Mutations in a minibinder against a DUF2750 domain-containing protein

The target was a DUF2750 domain-containing protein from Acinetobacter.

Target sequence: MIIEEVNQELKAEIEVFKAEAMKTHIVACWANSYTNSDPFAYAVNNENEIFWMKTQAHQLWQFWQSAKANVIPKDFVLVKIKDIREVISNASDAMCDEKTSTVYNETGKPSTWFDHYTAAESAILNIIDTQEQS

Starting binder sequence: MSELSRLILRILREEGLTHREVLEKMKDQIPEYLRRNMERAARKIERGEPLDDEDEDNAMSLLAVVGASSKSKEHREEIWSFRSRYR

The predicted pose of the binder on its target:
Amino acid sequence: MIIEEVNQELKAEIEVFKAEAMKTHIVACWANSYTNSDPFAYAVNNENEIFWMKTQAHQLWQFWQSAKANVIPKDFVLVKIKDIREVISNASDAMCDEKTSTVYNETGKPSTWFDHYTAAESAILNIIDTQEQS
Amino acid sequence: MSELSRLILRILREEGLTHREVLEKMKDQIPEYLRRNMERAARKIERGEPLDDEDEDNAMSLLAVVGASSKSKEHREEIWSFRSRYR
């Protein structure tokens, strides 16, 4: 992952965080008390760790990170849809290569395990497509 | 001397840095008005002068900049923890 891509992801998260925080009256009142300065000013180090200039922003960010950590159910992980599609694409290419190999052309005609893979691929892609439309 | 002032001075000493060096290193990420405010607070800390509320706020910003410039994970964790419990 190149540094610019990681920084862009952090910047996007920061904007979502600020927007959600400002939805609360207490945060909006605090932030709007700053007339000539940015209460959400921050600095970032080489490891993409964020350091908020104001304590209130730091503690709001701490809450934001803690809340995110509690959203993922046990035994689950979050993965990017792009990464899942890439894995599926690479697996599909490998299956196509195997299906046309000399071993399968000489010993076997259409095999149900290729059909099982295709069904699993379609099921996963359908789940992804349904989530993207939600 | 406040706990905040002692923490800033200790971390700078342990890293072998001055507040000026830290602020110069981070100047491209910090608006000039904040840098000036943090420099003013740092001078009061060095002179052992009491900090008013505005000075404490600027000193907390300075602590954040010290953390952002620090190569020590231990110091960054100390700074993060202190700011998590500070009013």

Every structure and every effect on binding described here is a computed prediction, not a measurement.

Binding was first evaluated for Y33R, V65R and A68T together, which were predicted to hurt it greatly. In the starting binder, Y33 had rested against target S37 and hydrogen-bonded to the backbone of D38, while V65 and A68, in helix 4, had met target M53 and F51. The variant could not be placed reliably. A long, charged arginine was plausibly a poor partner for methionine, but no single mutation could be blamed.

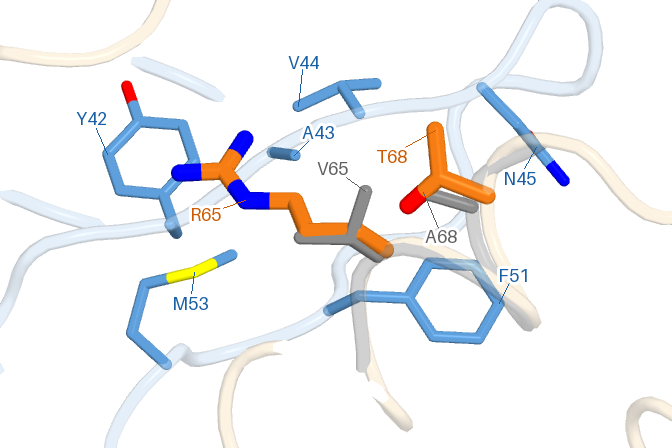
A68T and V65R near target F51 and M53, with the variant laid onto the earlier pose, old side chains in gray, new ones in orange and target residues in blue. Dashes in these pictures mark polar contacts in a single prediction; only those that persist from model to model count as bonds in the text.

What Y33F with S84T produced was weaker predicted binding. Lacking the tyrosine hydroxyl, binder F33 had no lasting contact with the target's S37–D38 loop. Binder T84 kept the serine's hydrogen bonds to target H58, Q59 and Q62 and added packing against Q62. The visible loss therefore lay at position 33, although the mutations were not tested apart.

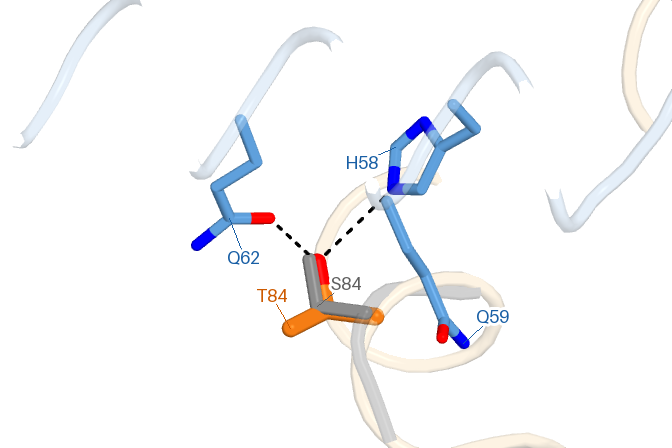
S84T with target H58, Q59 and Q62.

When it came to G67Q with R76Y, predicted binding got much worse. Binder R76, in helix 5, had formed salt bridges with target E47 and E49 and lain against F51. The uncharged tyrosine kept none of this, and Q67 found no partner where glycine had grazed F51. The binder also shifted, rearranging the contacts of its Q29 and pulling Y33 off target S37. Losing the charge pairing was a plausible contributor.

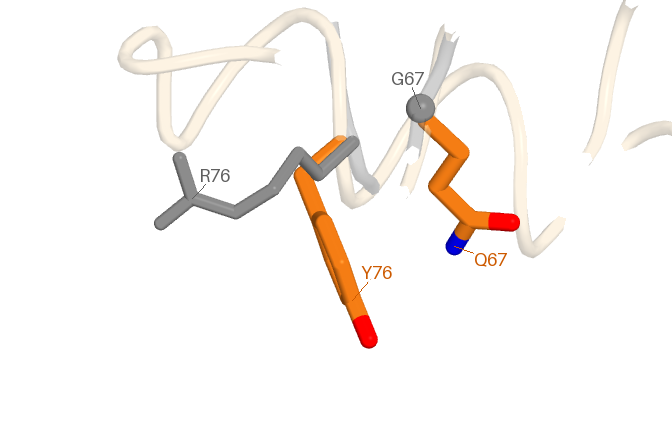
R76Y and G67Q, with the old binder laid onto the new pose and no target residue close enough to be drawn.

With Y33F, A68G and R83I made together, binding was expected to be far poorer. Binder R83 had hydrogen-bonded to the backbone of target W52 and M53, which an isoleucine side chain cannot do. The other mutations removed the hydroxyl at position 33 and the methyl group that had met target F51. No dependable complex emerged to show which loss mattered.

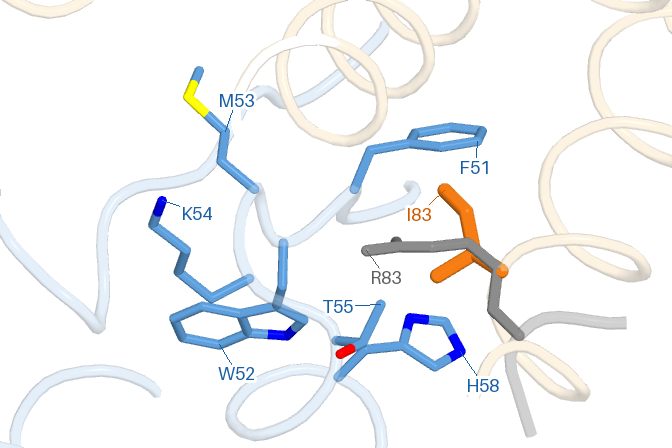
R83I with target W52, M53, T55 and H58.

The modelled grip of the Q29L, A68E and R76Y variant loosened sharply. Binder Q29, in helix 2, had lain against target A43 and hydrogen-bonded to the backbone of V44, a bond unavailable to leucine's side chain. The other mutations put an acid beside target F51 and removed the positive charge facing E47 and E49. Any of these might have contributed, since the variant's position on the target remained uncertain.

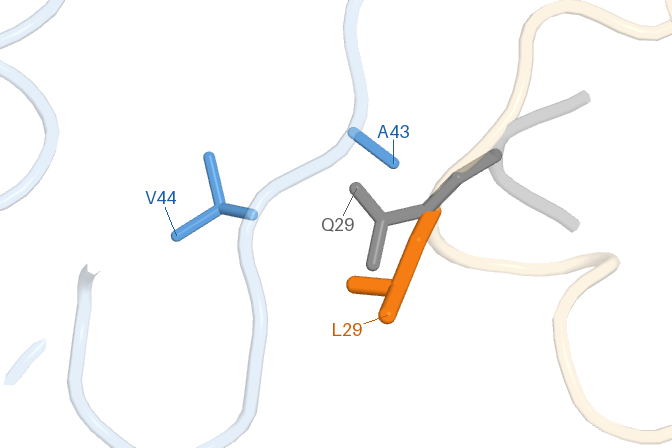
Q29L with target A43 and V44.

The combination of L34I, W80I and S84R was a predicted loser for binding. Binder I34 still met target M53, and I80 lay against F51 and H58 where tryptophan had covered H58 and Q62. R84 leaned on target Q62 but lost the serine's hydrogen bonds to H58 and Q62, while binder A64 came away from M53. The new packing apparently did not make up for these losses.

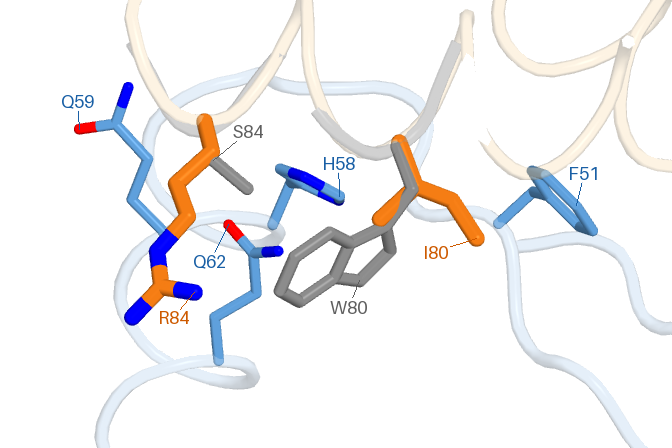
S84R and W80I with target F51, H58, Q59 and Q62.

Binding was next evaluated for G67E, R76K and Y86E, which hurt it severely in the prediction. Lysine preserved the charge at binder position 76, though with less reach and fewer hydrogen-bond donors for target E47 and E49. Glutamates replaced the glycine near target F51 and the ring that had rested on T55. Without a trustworthy pose, it stayed unclear whether lysine itself was inadequate.

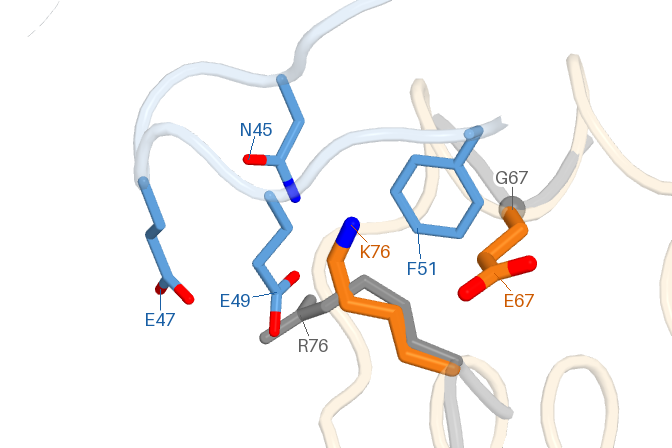
R76K and G67E near target E47, E49 and F51, with the variant laid onto the earlier pose.

What A64D with A68Q produced was far weaker predicted binding. These binder alanines, a turn apart on helix 4, had sat against target M53 and F51. The variant had no credible placement, but a reasonable inference was that this close-fitting, nonpolar patch had little room for larger side chains and little to offer a buried charge.

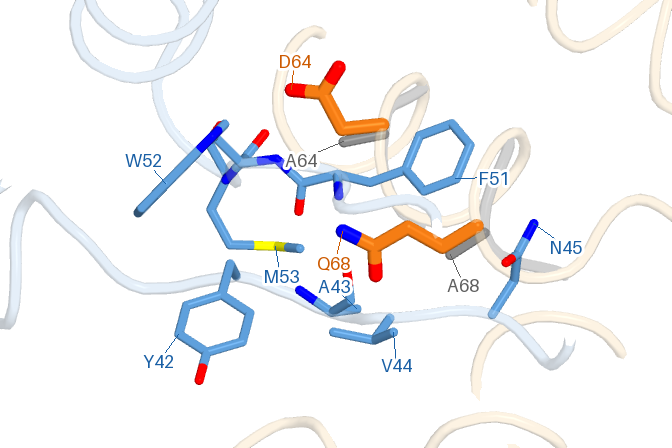
A64D and A68Q near target F51 and M53, with the variant laid onto the earlier pose.

As for Q29W, L34W and R76V, predicted binding got much worse. Binder W34, in helix 3, spread across target S37, A41, M53 and K54, where leucine had reached only M53. However, W29 lost the hydrogen bond to target V44, V76 lost the salt bridges, and binder Y33, A64 and W80 also gave up contacts. Those losses could have masked any benefit from the ring at position 34.

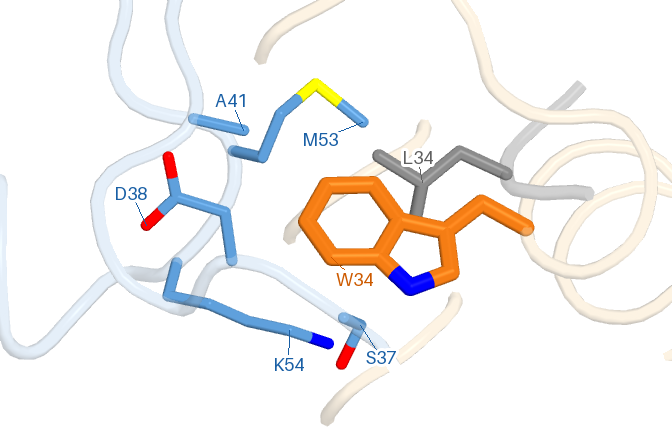
L34W with target S37, A41, M53 and K54.

Once D57E and W80Q were made, binding was expected to be better. The longer binder E57 kept the salt bridge to target K54 and reached target Y34 with a new hydrogen bond. Binder Q80 stayed against target H58, met F51 and hydrogen-bonded to the backbone of I50, suggesting that an amide suited this exposed strand. The gains apparently outweighed the loss of binder M60's contact with target T55 and of R83's bond to M53. Both mutations were carried forward in what became the best design so far.

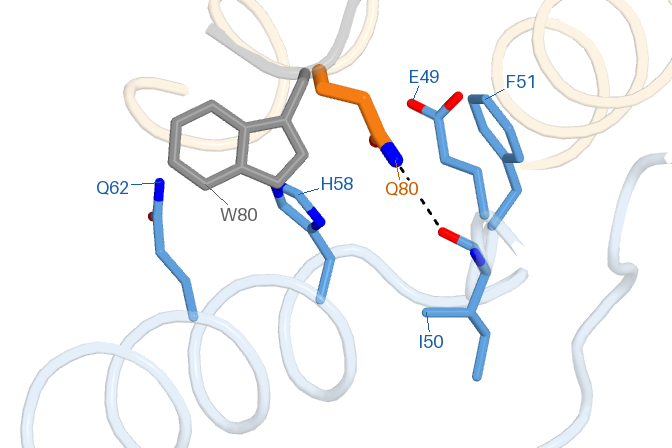
W80Q with target I50, F51 and H58.

The predicted grip of the E57R and R83K variant loosened relative to that design. Binder R57 lost the links to target Y34 and K54, as might be expected of a positive charge facing lysine. K83 reproduced the arginine's contacts with target W52, H58 and Q59, and binder A64 and Q80 gained contacts, so only position 57 showed an obvious loss.

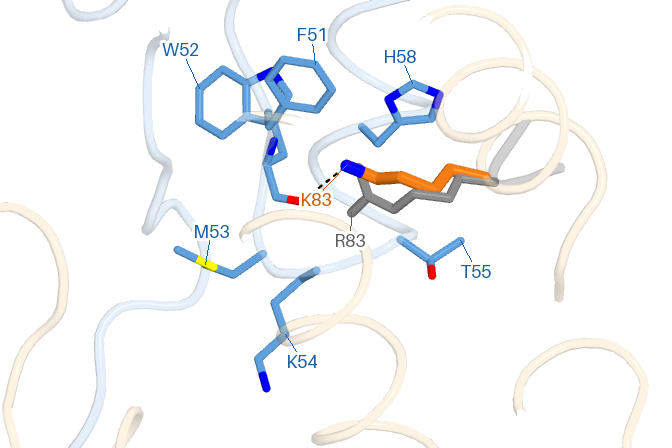
R83K with target W52, H58 and Q59.

Pairing E57R with V65S was about neutral for predicted binding, and the best design so far was retained. Binder R57 again lacked a stable partner, and S65 only brushed target M53, against which valine had fitted. The contacts did not explain this tolerance. It suggested that the salt bridge to target K54 was dispensable, and that R83K might have mattered in the previous design despite its similar contacts.

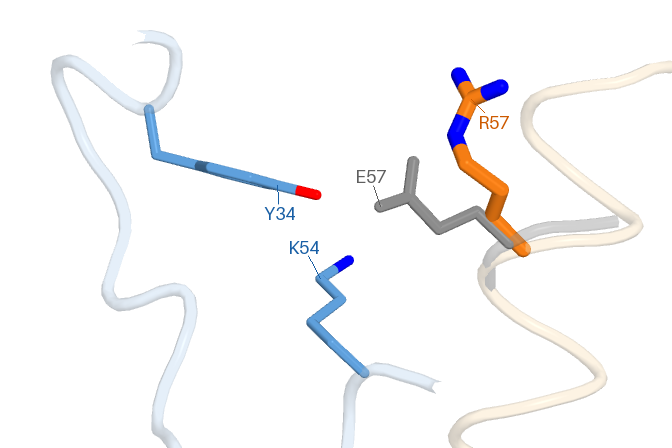
E57R with target Y34 and K54.

Evaluation of A68I with R83M predicted that they hurt binding badly. Binder I68 touched target A43 and N45 as well as F51, but binder Q29 lost its hold on A43 and V44, perhaps crowded out by the larger residue. M83 lay along target T55 and H58 without the arginine's hydrogen bond to the W52 backbone. Once again, added packing came with lost backbone bonds.

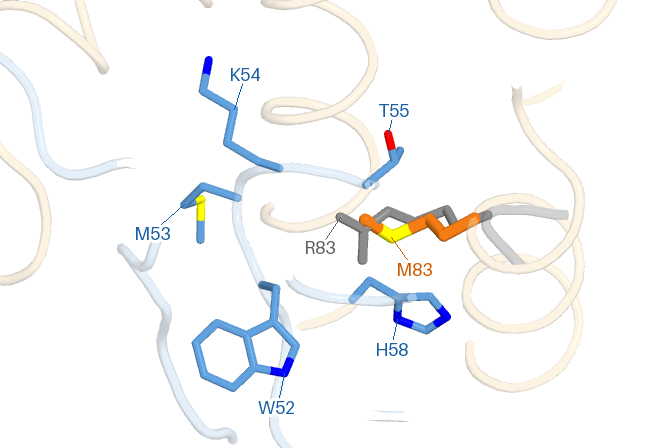
R83M with target W52, T55 and H58.

What Q29K, A64R and Y86F produced was much weaker predicted binding, with no settled arrangement on the target. The binder lost the amide that had bonded to target V44 and gained a bulky cation where alanine had met M53. Y86F, which kept the ring beside target T55, seemed the mildest change, but the effects could not be separated.

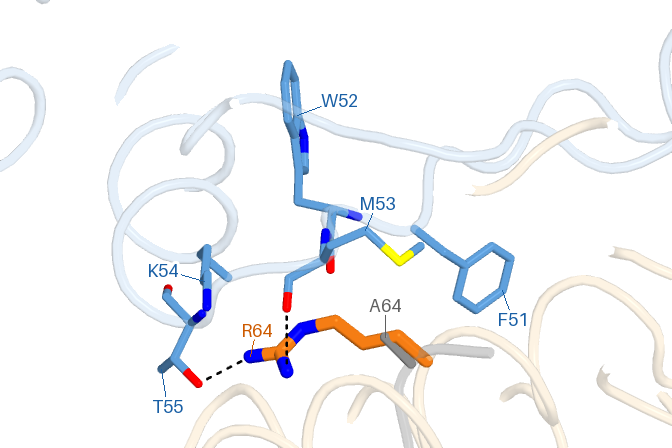
A64R with target F51, M53 and K54.

When it came to Y33F, Q80R and R83I, predicted binding got worse. Binder F33 again fell away from the target loop. R80 formed a salt bridge with target E49 but surrendered the bond to the I50 backbone, and I83 lost the bond to the W52 backbone. A new charge pair seemed insufficient to offset these losses.

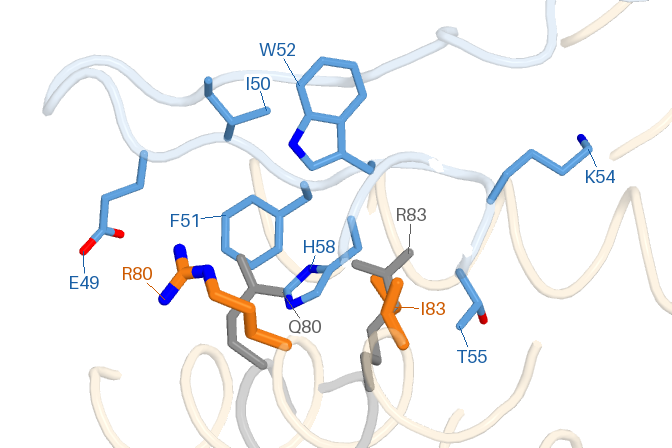
R83I and Q80R with target E49, I50, W52 and H58.

With L34A, E57Q and G67L, binding was likely to be far poorer, and the modelled complex was unreliable. Binder L34 had by then only skimmed target A41 and M53, and the charge at position 57 had already appeared dispensable. Suspicion thus fell on the leucine replacing binder G67 near target F51, although a cavity left by L34A was also possible.

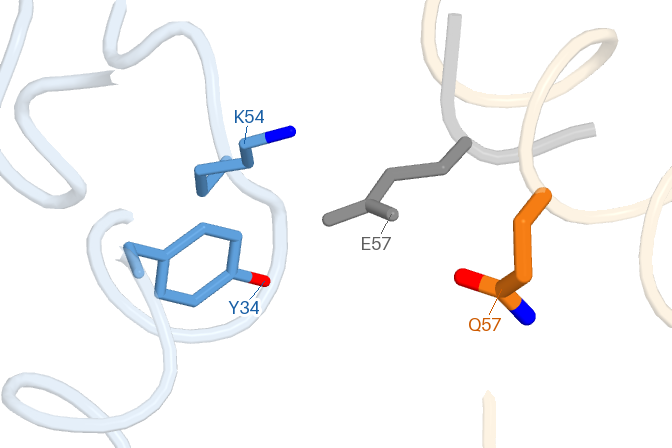
E57Q with target Y34 and K54.

The predicted grip of the K25L, L34Y and Y86H variant tightened. The binder's new Y34 covered target S37, A41, M53 and K54, as tryptophan had, and also hydrogen-bonded to the backbone of D38. Binder position 25 had no persistent target contact before or after. H86 kept its main-chain bond to target Q59 but left T55, and binder Q80 gained a hydrogen bond to H58. The tyrosine offered the clearest explanation, though it was not tested alone, and all three mutations were kept.

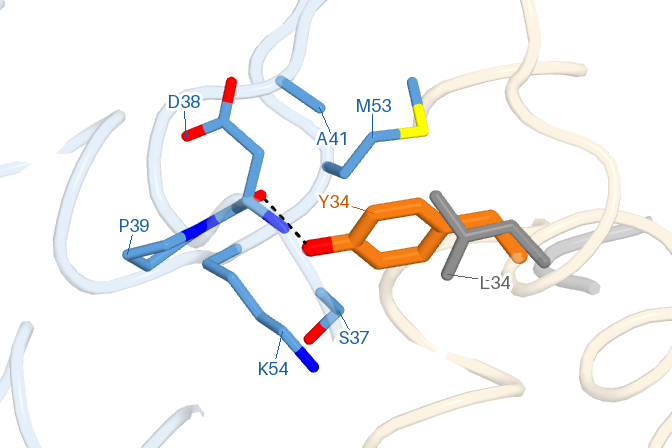
L34Y with target S37, D38, A41, M53 and K54.

This design was the best overall. It carried K25L, L34Y, D57E, W80Q and Y86H, had a confidently modelled interface and was predicted to bind better than the starting binder.

Final binder sequence: MSELSRLILRILREEGLTHREVLELMKDQIPEYYRRNMERAARKIERGEPLDDEDEENAMSLLAVVGASSKSKEHREEIQSFRSRHR

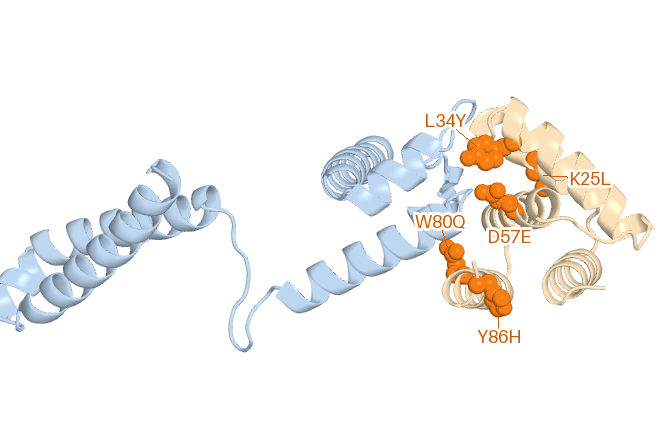
The final complex, with the target in pale blue, the binder in pale orange and the side chains that differ from the start as orange spheres.

Because mutations always came in groups, the preferences at single positions remained inferences. The predictions favored side chains that could hydrogen-bond to the target's backbone: binder Q29 to V44, Y34 to D38, Q80 to I50, and R83 to W52 and M53. They also favored keeping binder Y33 against target S37, R76 opposite the acidic E47 and E49, and a small hydroxyl residue, S84, beside H58 and Q62. Glutamate at binder position 57 suited target Y34 and K54, though it appeared optional.

Around target F51 and M53, the predictions favored small residues on binder helix 4, namely A64, G67 and A68, with some latitude at V65. Every design that put bulk or charge at 64, 67 or 68 fared far worse. The changes to avoid were crowding that patch, removing the arginines at 76 and 83, and trading hydrogen bonds to the target's backbone for extra nonpolar contact.